# Nanobody design against a DUF721 domain-containing protein

The target is a DUF721 domain-containing protein from Candidatus Moranbacteria bacterium RBG_13_45_13. Both chains are numbered sequentially as shown.

Target sequence: MKRIADLLNKKRNSRNSSDEIDEKTVESILFDFLGNEAGAVSRSDIKETKWKDYKFFIRASHPVVASEIWRRREKIMNGINERAGKEIIREIKVK

Starting nanobody (VHH): QVQLVESGGGLAKPGGSLRLSCVATGTGFPILAMGWYRQAPGKDRELVAEIWNSGYLRYADSVKGRFTISRDDAKNAVYLQMSDLKSEDTAVYYCNILLVRDLPDYDEYSEYWGQGTRVTVSS

Predicted starting complex, target first:
Amino acid sequence: MKRIADLLNKKRNSRNSSDEIDEKTVESILFDFLGNEAGAVSRSDIKETKWKDYKFFIRASHPVVASEIWRRREKIMNGINERAGKEIIREIKVK
Amino acid sequence: QVQLVESGGGLAKPGGSLRLSCVATGTGFPILAMGWYRQAPGKDRELVAEIWNSGYLRYADSVKGRFTISRDDAKNAVYLQMSDLKSEDTAVYYCNILLVRDLPDYDEYSEYWGQGTRVTVSS
């Protein structure tokens, strides 16, 4: 009997680009860090994200949220790269 | 270059008061946030209070009702009025400022820390 975790992993791995980390996965890791570390940042506080050329751009709803993200940028970046198994983000830019 | 000059620390008795001051020079860009963090021996640095250019305020739960933060933008100064001091308030207090430069695609942030001023509360 397969575990629930194995079934979920197989469902996720059915994508054509199984070696690539997609932008939604990067975004999910971001929200996990913000929820656990800051405790007050919700998905609605993040208006837009963009991942390009080793840079992760985040547009926040408010300067306080932007500053919280900026102050935690190294932890967020390290967390994303660790889960990716390689360095895919070298900078976090916030607006 | 940015410089932060802290003053007002020292020794106090329980129930006493102190006022910390911090003046920033050489900033070059608007100061978005000014505040105070503290670090007791063997503990992580923690936020005490922060005040934003908008007037938004944050306080650590442990200091609410006892400490009051204020800023004077004409002097680029931030103040922490500490009242009803407790032994748990013993720490090195660090002034912190967050500067912002607005750019088309993102904001450029810079953060600066003071050298620290020691506050000791003991009977």
């Amino acid at each position: 009997m397969k575990r629930i975790a194995d079934l979920l992993n197989k469902k996720r791995n059915s994508r054509n680009s199984s070696d690539e980390i997609d932008e939604k996965t990067v975004e999910s890791i971001l929200f996990d860090f913000l929820g656990n570390e800051a405790g007050a940042v919700s998905r609605s506080d993040i208006k837009e994200t963009k991942w390009k050329d080793y840079k992760f751009f985040i547009r926040a709803s408010h300067p306080v949220v932007a500053s919280e993200i900026w102050r935690r940028r190294e932890k967020i970046m390290n967390g994303i790269n660790e889960r990716a198994g390689k360095e895919i983000i070298r900078e976090i830019k916030v607006k | 270059q940015v410089q932060l000059v802290e003053s007002g620390g020292g020794l106090a008795k329980p129930g006493g008061s102190l006022r910390l001051s911090c003046v920033a020079t050489g900033t070059g860009f608007p100061i978005l946030a000014m505040g105070w963090y503290r670090q007791a021996p063997g503990k992580d640095r923690e936020l005490v209070a922060e005040i934003w250019n908008s007037g938004y305020l944050r306080y650590a739960d442990s200091v609410k009702g006892r400490f009051t933060i204020s800023r004077d933008d004409a002097k680029n100064a931030v103040y922490l009025q500490m009242s009803d001091l407790k032994s748990e308030d013993t720490a090195v207090y660090y002034c912190n400022i967050l500067l912002v430069r607005d750019l088309p695609d993102y904001d450029e942030y810079s953060e600066y820390w003071g050298q620290g001023t020691r506050v000791t509360v003991s009977s």

Structures and outcomes on this page all come from computation; no binding has been measured.

## 1. L103->I

The first round tests the mutation L103->I in CDR3, and it underperforms the starting design in silico, so the start remains the working design. The backbone of L103 hydrogen-bonds to the target's K95. I103 is not placed confidently enough for its contacts to be read. Isoleucine is about as large and as greasy as leucine, so the contacts give no clear reason for the drop.

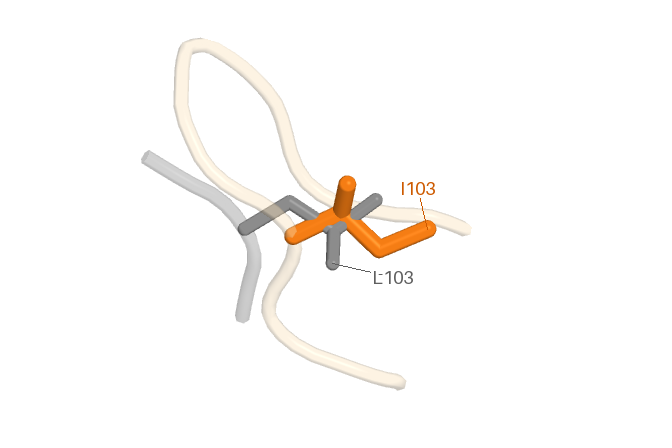
Close-up of L103->I, with no target residue near enough to be drawn; in this and the other close-ups the old side chain is gray, the new one orange and target residues blue. The close-ups each come from a single predicted structure, whose polar contacts are dashed; the text follows the consensus of the predictions, so the two can differ.

## 2. L98->V

This round shortens another CDR3 leucine, L98->V. The calculation strongly disfavors it, and the working design stays as it was. In that design, L98 rests against W70, a large aromatic residue on a target helix. The position of V98 is too uncertain to read. Valine is smaller, so it probably fills the space beside W70 less well.

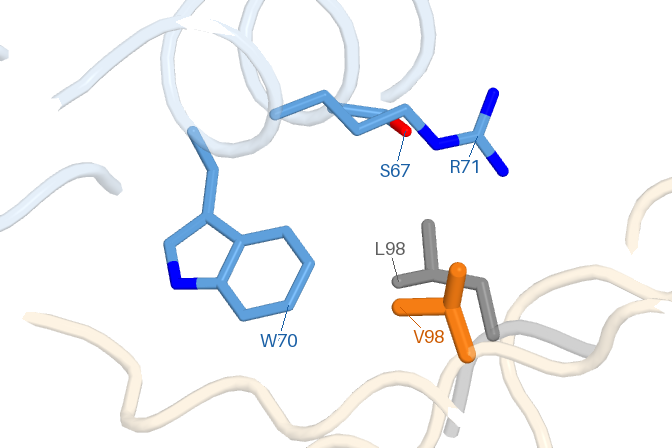
Close-up of L98->V, with the target's S67, W70 and R71.

## 3. Y109->I

Here the mutation is Y109->I, late in CDR3. It scores below the working design, which is kept. Y109 lies over the target's S67 and W70, while I109 has no reliable placement. The likely loss is aromatic: isoleucine is greasy, but it has no ring to set against W70.

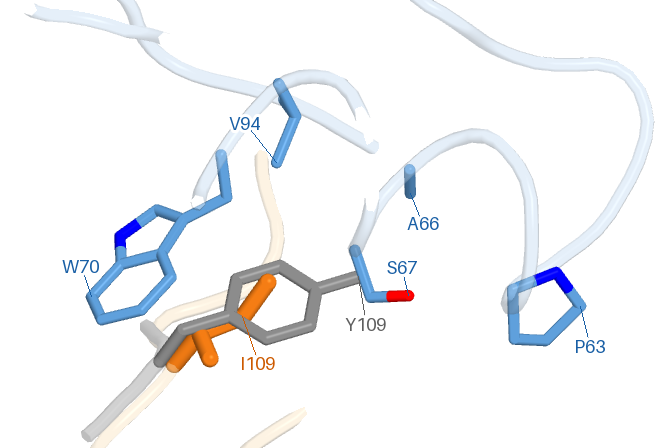
Close-up of Y109->I, with the target's P63, A66, S67, W70 and V94.

## 4. Y109->W

The same position now receives a larger ring, Y109->W. Predicted binding is about level with the working design, which does not change. W109 still covers S67 and W70, adds the target's A66, and hydrogen-bonds through its side chain to the backbone of V94. Elsewhere, the binder's Y37 gains a hydrogen bond to the target's R71. These extra contacts bring no predicted gain; perhaps the bulk of tryptophan costs as much as it adds.

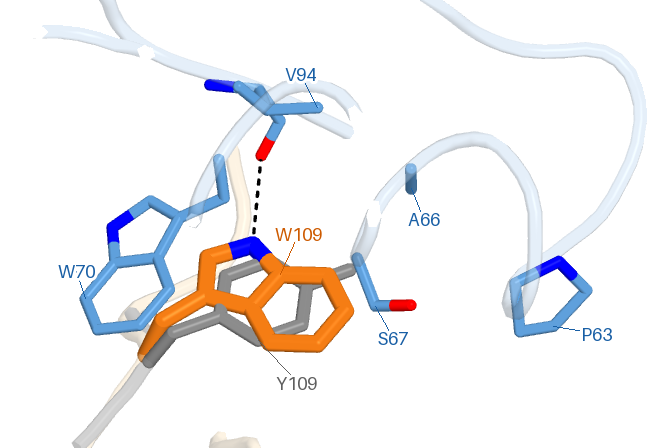
Close-up of Y109->W, with the target's P63, A66, S67, W70 and V94.

## 5. S110->A

The next mutation, S110->A, removes a hydroxyl at the neighboring position. It outperforms the working design in silico and replaces it. Both S110 and A110 sit at the margin of the interface, with only marginal contact to the target's W70. Nothing in the modelled contacts accounts for the improvement.

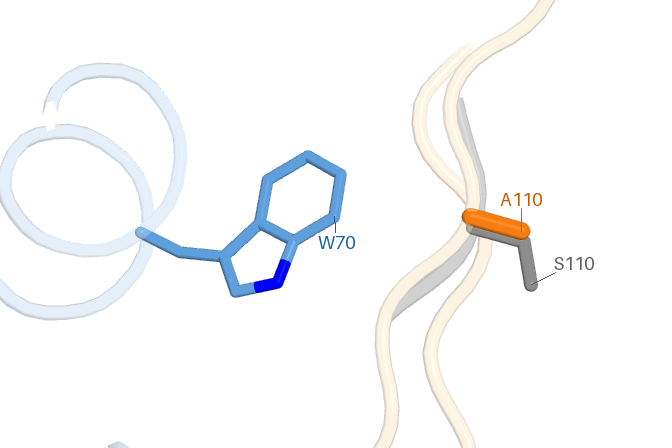
Close-up of S110->A, with the target's W70.

## 6. W52->F

In CDR2, W52->F trades a two-ring side chain for a single ring. The result is a better predicted binder, and F52 is carried forward into the working design. Before the change W52 leans on the target's V64, and F52 does the same afterward. The smaller ring may simply suit this spot better, since it keeps the greasy contact with less bulk.

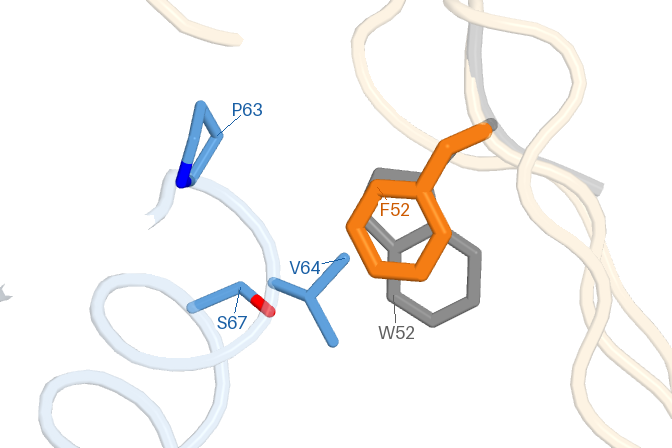
Close-up of W52->F, with the target's P63, V64 and S67.

## 7. L32->F

This round enlarges the CDR1 side chain with L32->F. Predicted binding is weaker, so L32 stays. L32 only grazes the target's P63 and S67, whereas F32 sits firmly against P63. Other binder residues gain contacts too: F52 with P63, Y56 with H62, and R58 with V64. The contact list therefore points the opposite way from the score, and it does not explain the result. Crowding by the larger ring is one possibility.

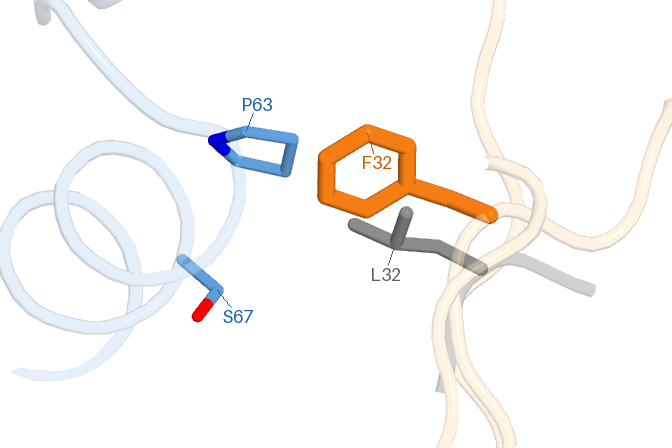
Close-up of L32->F, with the target's P63 and S67.

## 8. F52->Y

F52->Y puts a hydroxyl on the ring that lies against V64. It scores level with the working design, which keeps F52. Y52 holds the V64 contact and gains a hydrogen bond to the target's S67. That bond might be expected to help, but the cost of taking a polar hydroxyl out of water may cancel it.

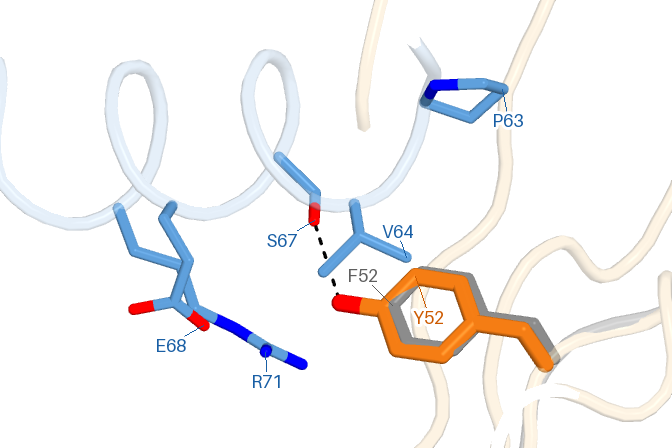
Close-up of F52->Y, with the target's P63, V64, S67, E68 and R71.

## 9. Y106->D

With Y106->D, a CDR3 aromatic gives way to a small acid. The calculation disfavors the change, and Y106 is retained. Y106 lies along the target's K93; D106 instead makes a backbone hydrogen bond to it, and the binder's E108 moves in with a salt bridge to K93 and a hydrogen bond to the backbone of V94. In exchange, L103 loses its backbone bond to K95, and D107 loses both its backbone pairing with V94 and its salt bridge to K95. The new charge pairing with K93 probably does not make up for these losses.

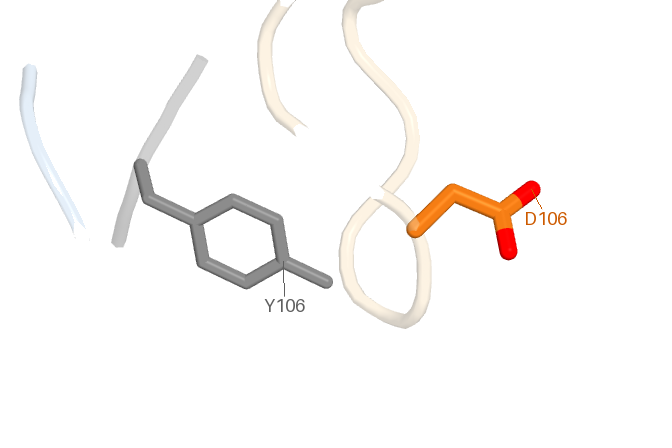
Close-up of Y106->D, the old binder laid onto the new pose, with no target residue near enough to be drawn.

## 10. D105->I

D105->I swaps an acid for a greasy side chain in CDR3. Predicted binding is essentially unchanged, and D105 stays in the working design. D105 comes only marginally near the target's F57 and K95, while I105 settles against F57. The gain in greasy contact may be offset by losing a negative charge near K95.

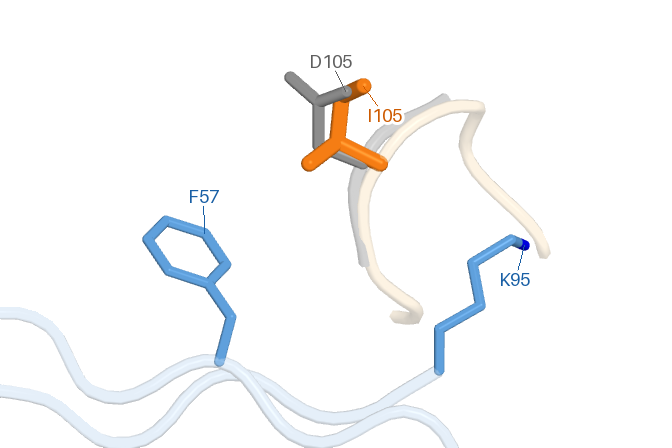
Close-up of D105->I, with the target's F57 and K95.

## 11. D105->V

A smaller greasy residue follows at the same position, D105->V. It too lands on a par with the working design, which is unchanged. V105 reaches F57 just as I105 does, and it also gives up the acid near K95. The same trade-off would fit, with side-chain size seeming to matter little.

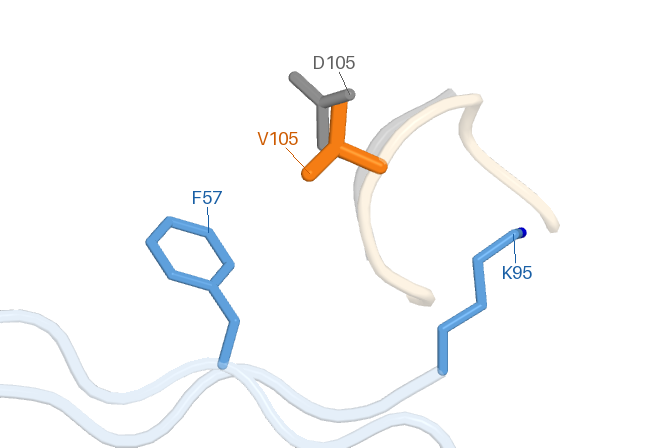
Close-up of D105->V, with the target's F57 and K95.

## 12. Y106->Q

Y106->Q replaces the tyrosine with a polar, uncharged side chain. It is a poorer predicted binder, so Y106 remains. Q106 has only slight contact with the target's K93. As with D106, the backbone bond from L103 to K95 disappears, along with both of D107's links, to V94 and K95. Losing the aromatic ring is common to both mutations and may be what unsettles this stretch of CDR3.

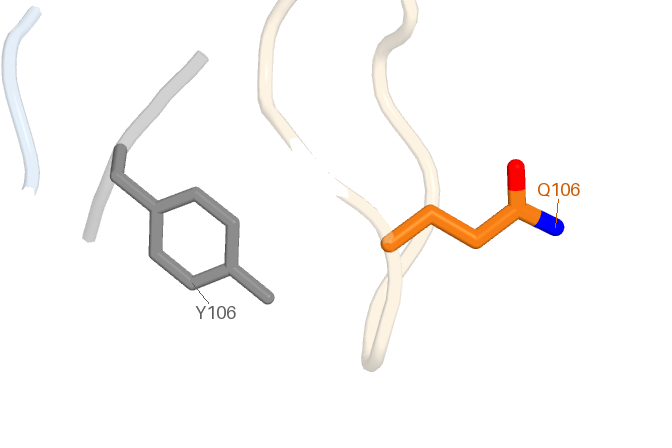
Close-up of Y106->Q, the old binder laid onto the new pose, with no target residue near enough to be drawn.

## 13. D105->E and Y109->I

Two mutations are made together, D105->E and Y109->I. The pair scores far below the working design, which is kept. Neither E105 nor I109 is placed reliably, so the new contacts cannot be read. Y109->I also underperforms alone in an earlier background, which makes the lost ring beside W70 a likely contributor. The share due to E105, which keeps the negative charge, is unknown.

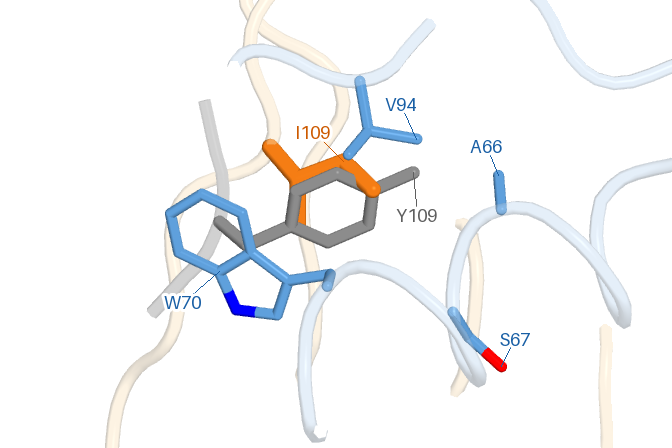
Close-up of Y109->I from this pair, with the target's A66, S67, W70 and V94.

## 14. D107->Y and Y109->F

Another pair combines D107->Y with Y109->F. Together they outperform the working design in silico, and both are carried forward. D107 makes a salt bridge to the target's K95; Y107 gives that up but lies against P63, A66 and K95, and the backbone pairing with V94 survives. F109 keeps S67 and W70 and adds A66. L32 now rests on P63, and the backbone of P104 bonds to K95. The broader greasy and aromatic contact may outweigh the lost charge pair, but the two mutations cannot be credited separately.

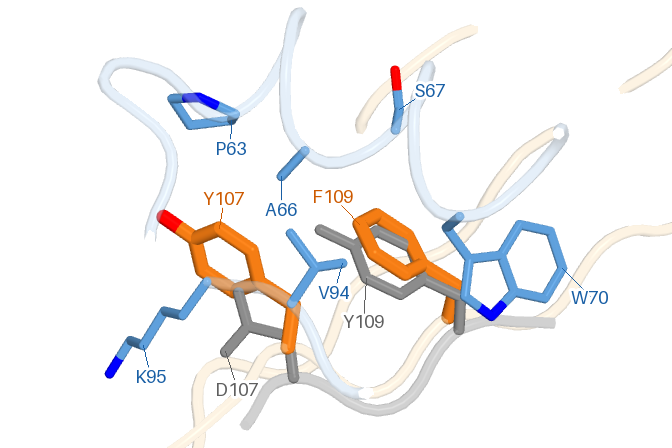
Close-up of D107->Y and Y109->F, with the target's P63, A66, S67, W70, V94 and K95.

## 15. A110->E

A110->E places a long acidic side chain where the small alanine sits. The score barely moves, and the working design keeps A110. Neither residue has a lasting contact with the target, so the added charge probably has nothing to act on.

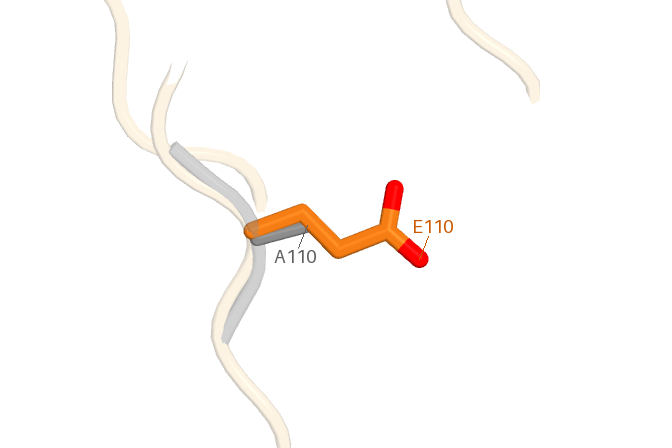
Close-up of A110->E, with no target residue near enough to be drawn.

## 16. D105->P and Y107->K

This round joins D105->P to Y107->K. Predicted binding is much weaker, and neither mutation is kept. K107 retains the backbone pairing with V94 and the contact with K95 but leaves the target's P63 and A66. D102 loses its salt bridge to K95, and L103 and P104 lose their backbone bonds to it. New contacts from L98 to R71, Y106 to K95 and F109 to V94 do not compensate. A second positive charge beside K95 is a plausible cause, though the proline may share the blame.

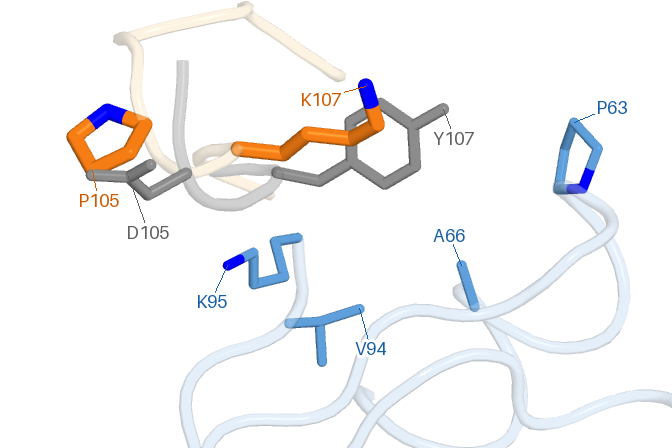
Close-up of D105->P and Y107->K, with the target's P63, A66, V94 and K95.

## 17. R58->N

In CDR2, R58->N removes a positive charge. It performs about as well as the working design, which keeps R58. R58 forms a salt bridge with the target's E68 but also sits near the like-charged R71 and R72. N58 has only slight contact with E68. Losing the attraction and the repulsion together may leave the balance where it was.

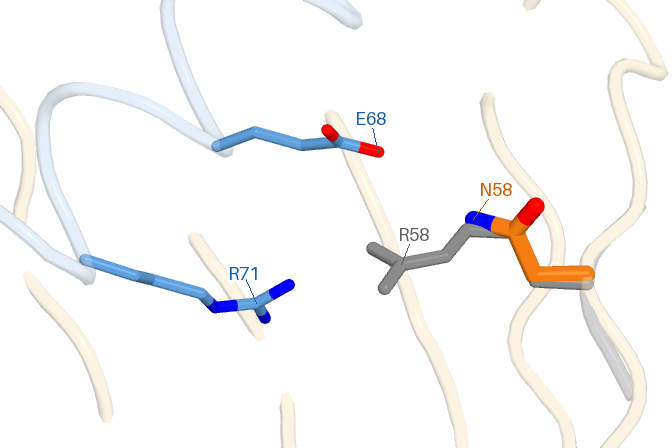
Close-up of R58->N, with the target's E68 and R71.

## The final design

The overall best is the design from round 14, which carries W52->F, D107->Y, Y109->F and S110->A. It scores far above the start in silico, and its interface is modelled with moderate confidence.

Final design: QVQLVESGGGLAKPGGSLRLSCVATGTGFPILAMGWYRQAPGKDRELVAEIFNSGYLRYADSVKGRFTISRDDAKNAVYLQMSDLKSEDTAVYYCNILLVRDLPDYYEFAEYWGQGTRVTVSS

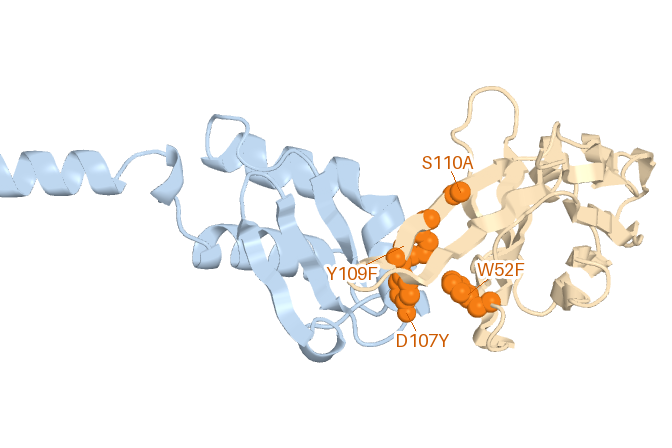
The whole final complex, target in pale blue and binder in pale orange, with the side chains that differ from the start as orange spheres.

## What this target wants from a binder

The predictions favor a CDR3 that covers the target's W70 and runs along its K93–K95 strand. Position 109 calls for an aromatic ring: tyrosine and tryptophan score alike, phenylalanine is part of a favored pair, and isoleucine does poorly both times. Position 98 wants leucine rather than the shorter valine.

Along the strand, Y106 is best left alone, since both polar replacements score lower and disturb neighboring contacts. L103 is also worth keeping, although the reason is unclear. Tyrosine at 107 looks useful for reaching P63 and A66, with the caution that it was only tested alongside F109. Lysine there looks risky next to K95, but that result is shared with a proline at 105. Position 105 itself tolerates valine or isoleucine.

In the other loops, a single ring at 52 suits V64, with or without a hydroxyl, and leucine at 32 is preferred to phenylalanine. Position 58 can lose its charge without predicted harm. Position 110 favors alanine over serine and accepts glutamate. The acids E50 and E111, paired with R71, and D102, paired with K95, are sensible to keep because their charges match, though none was varied here.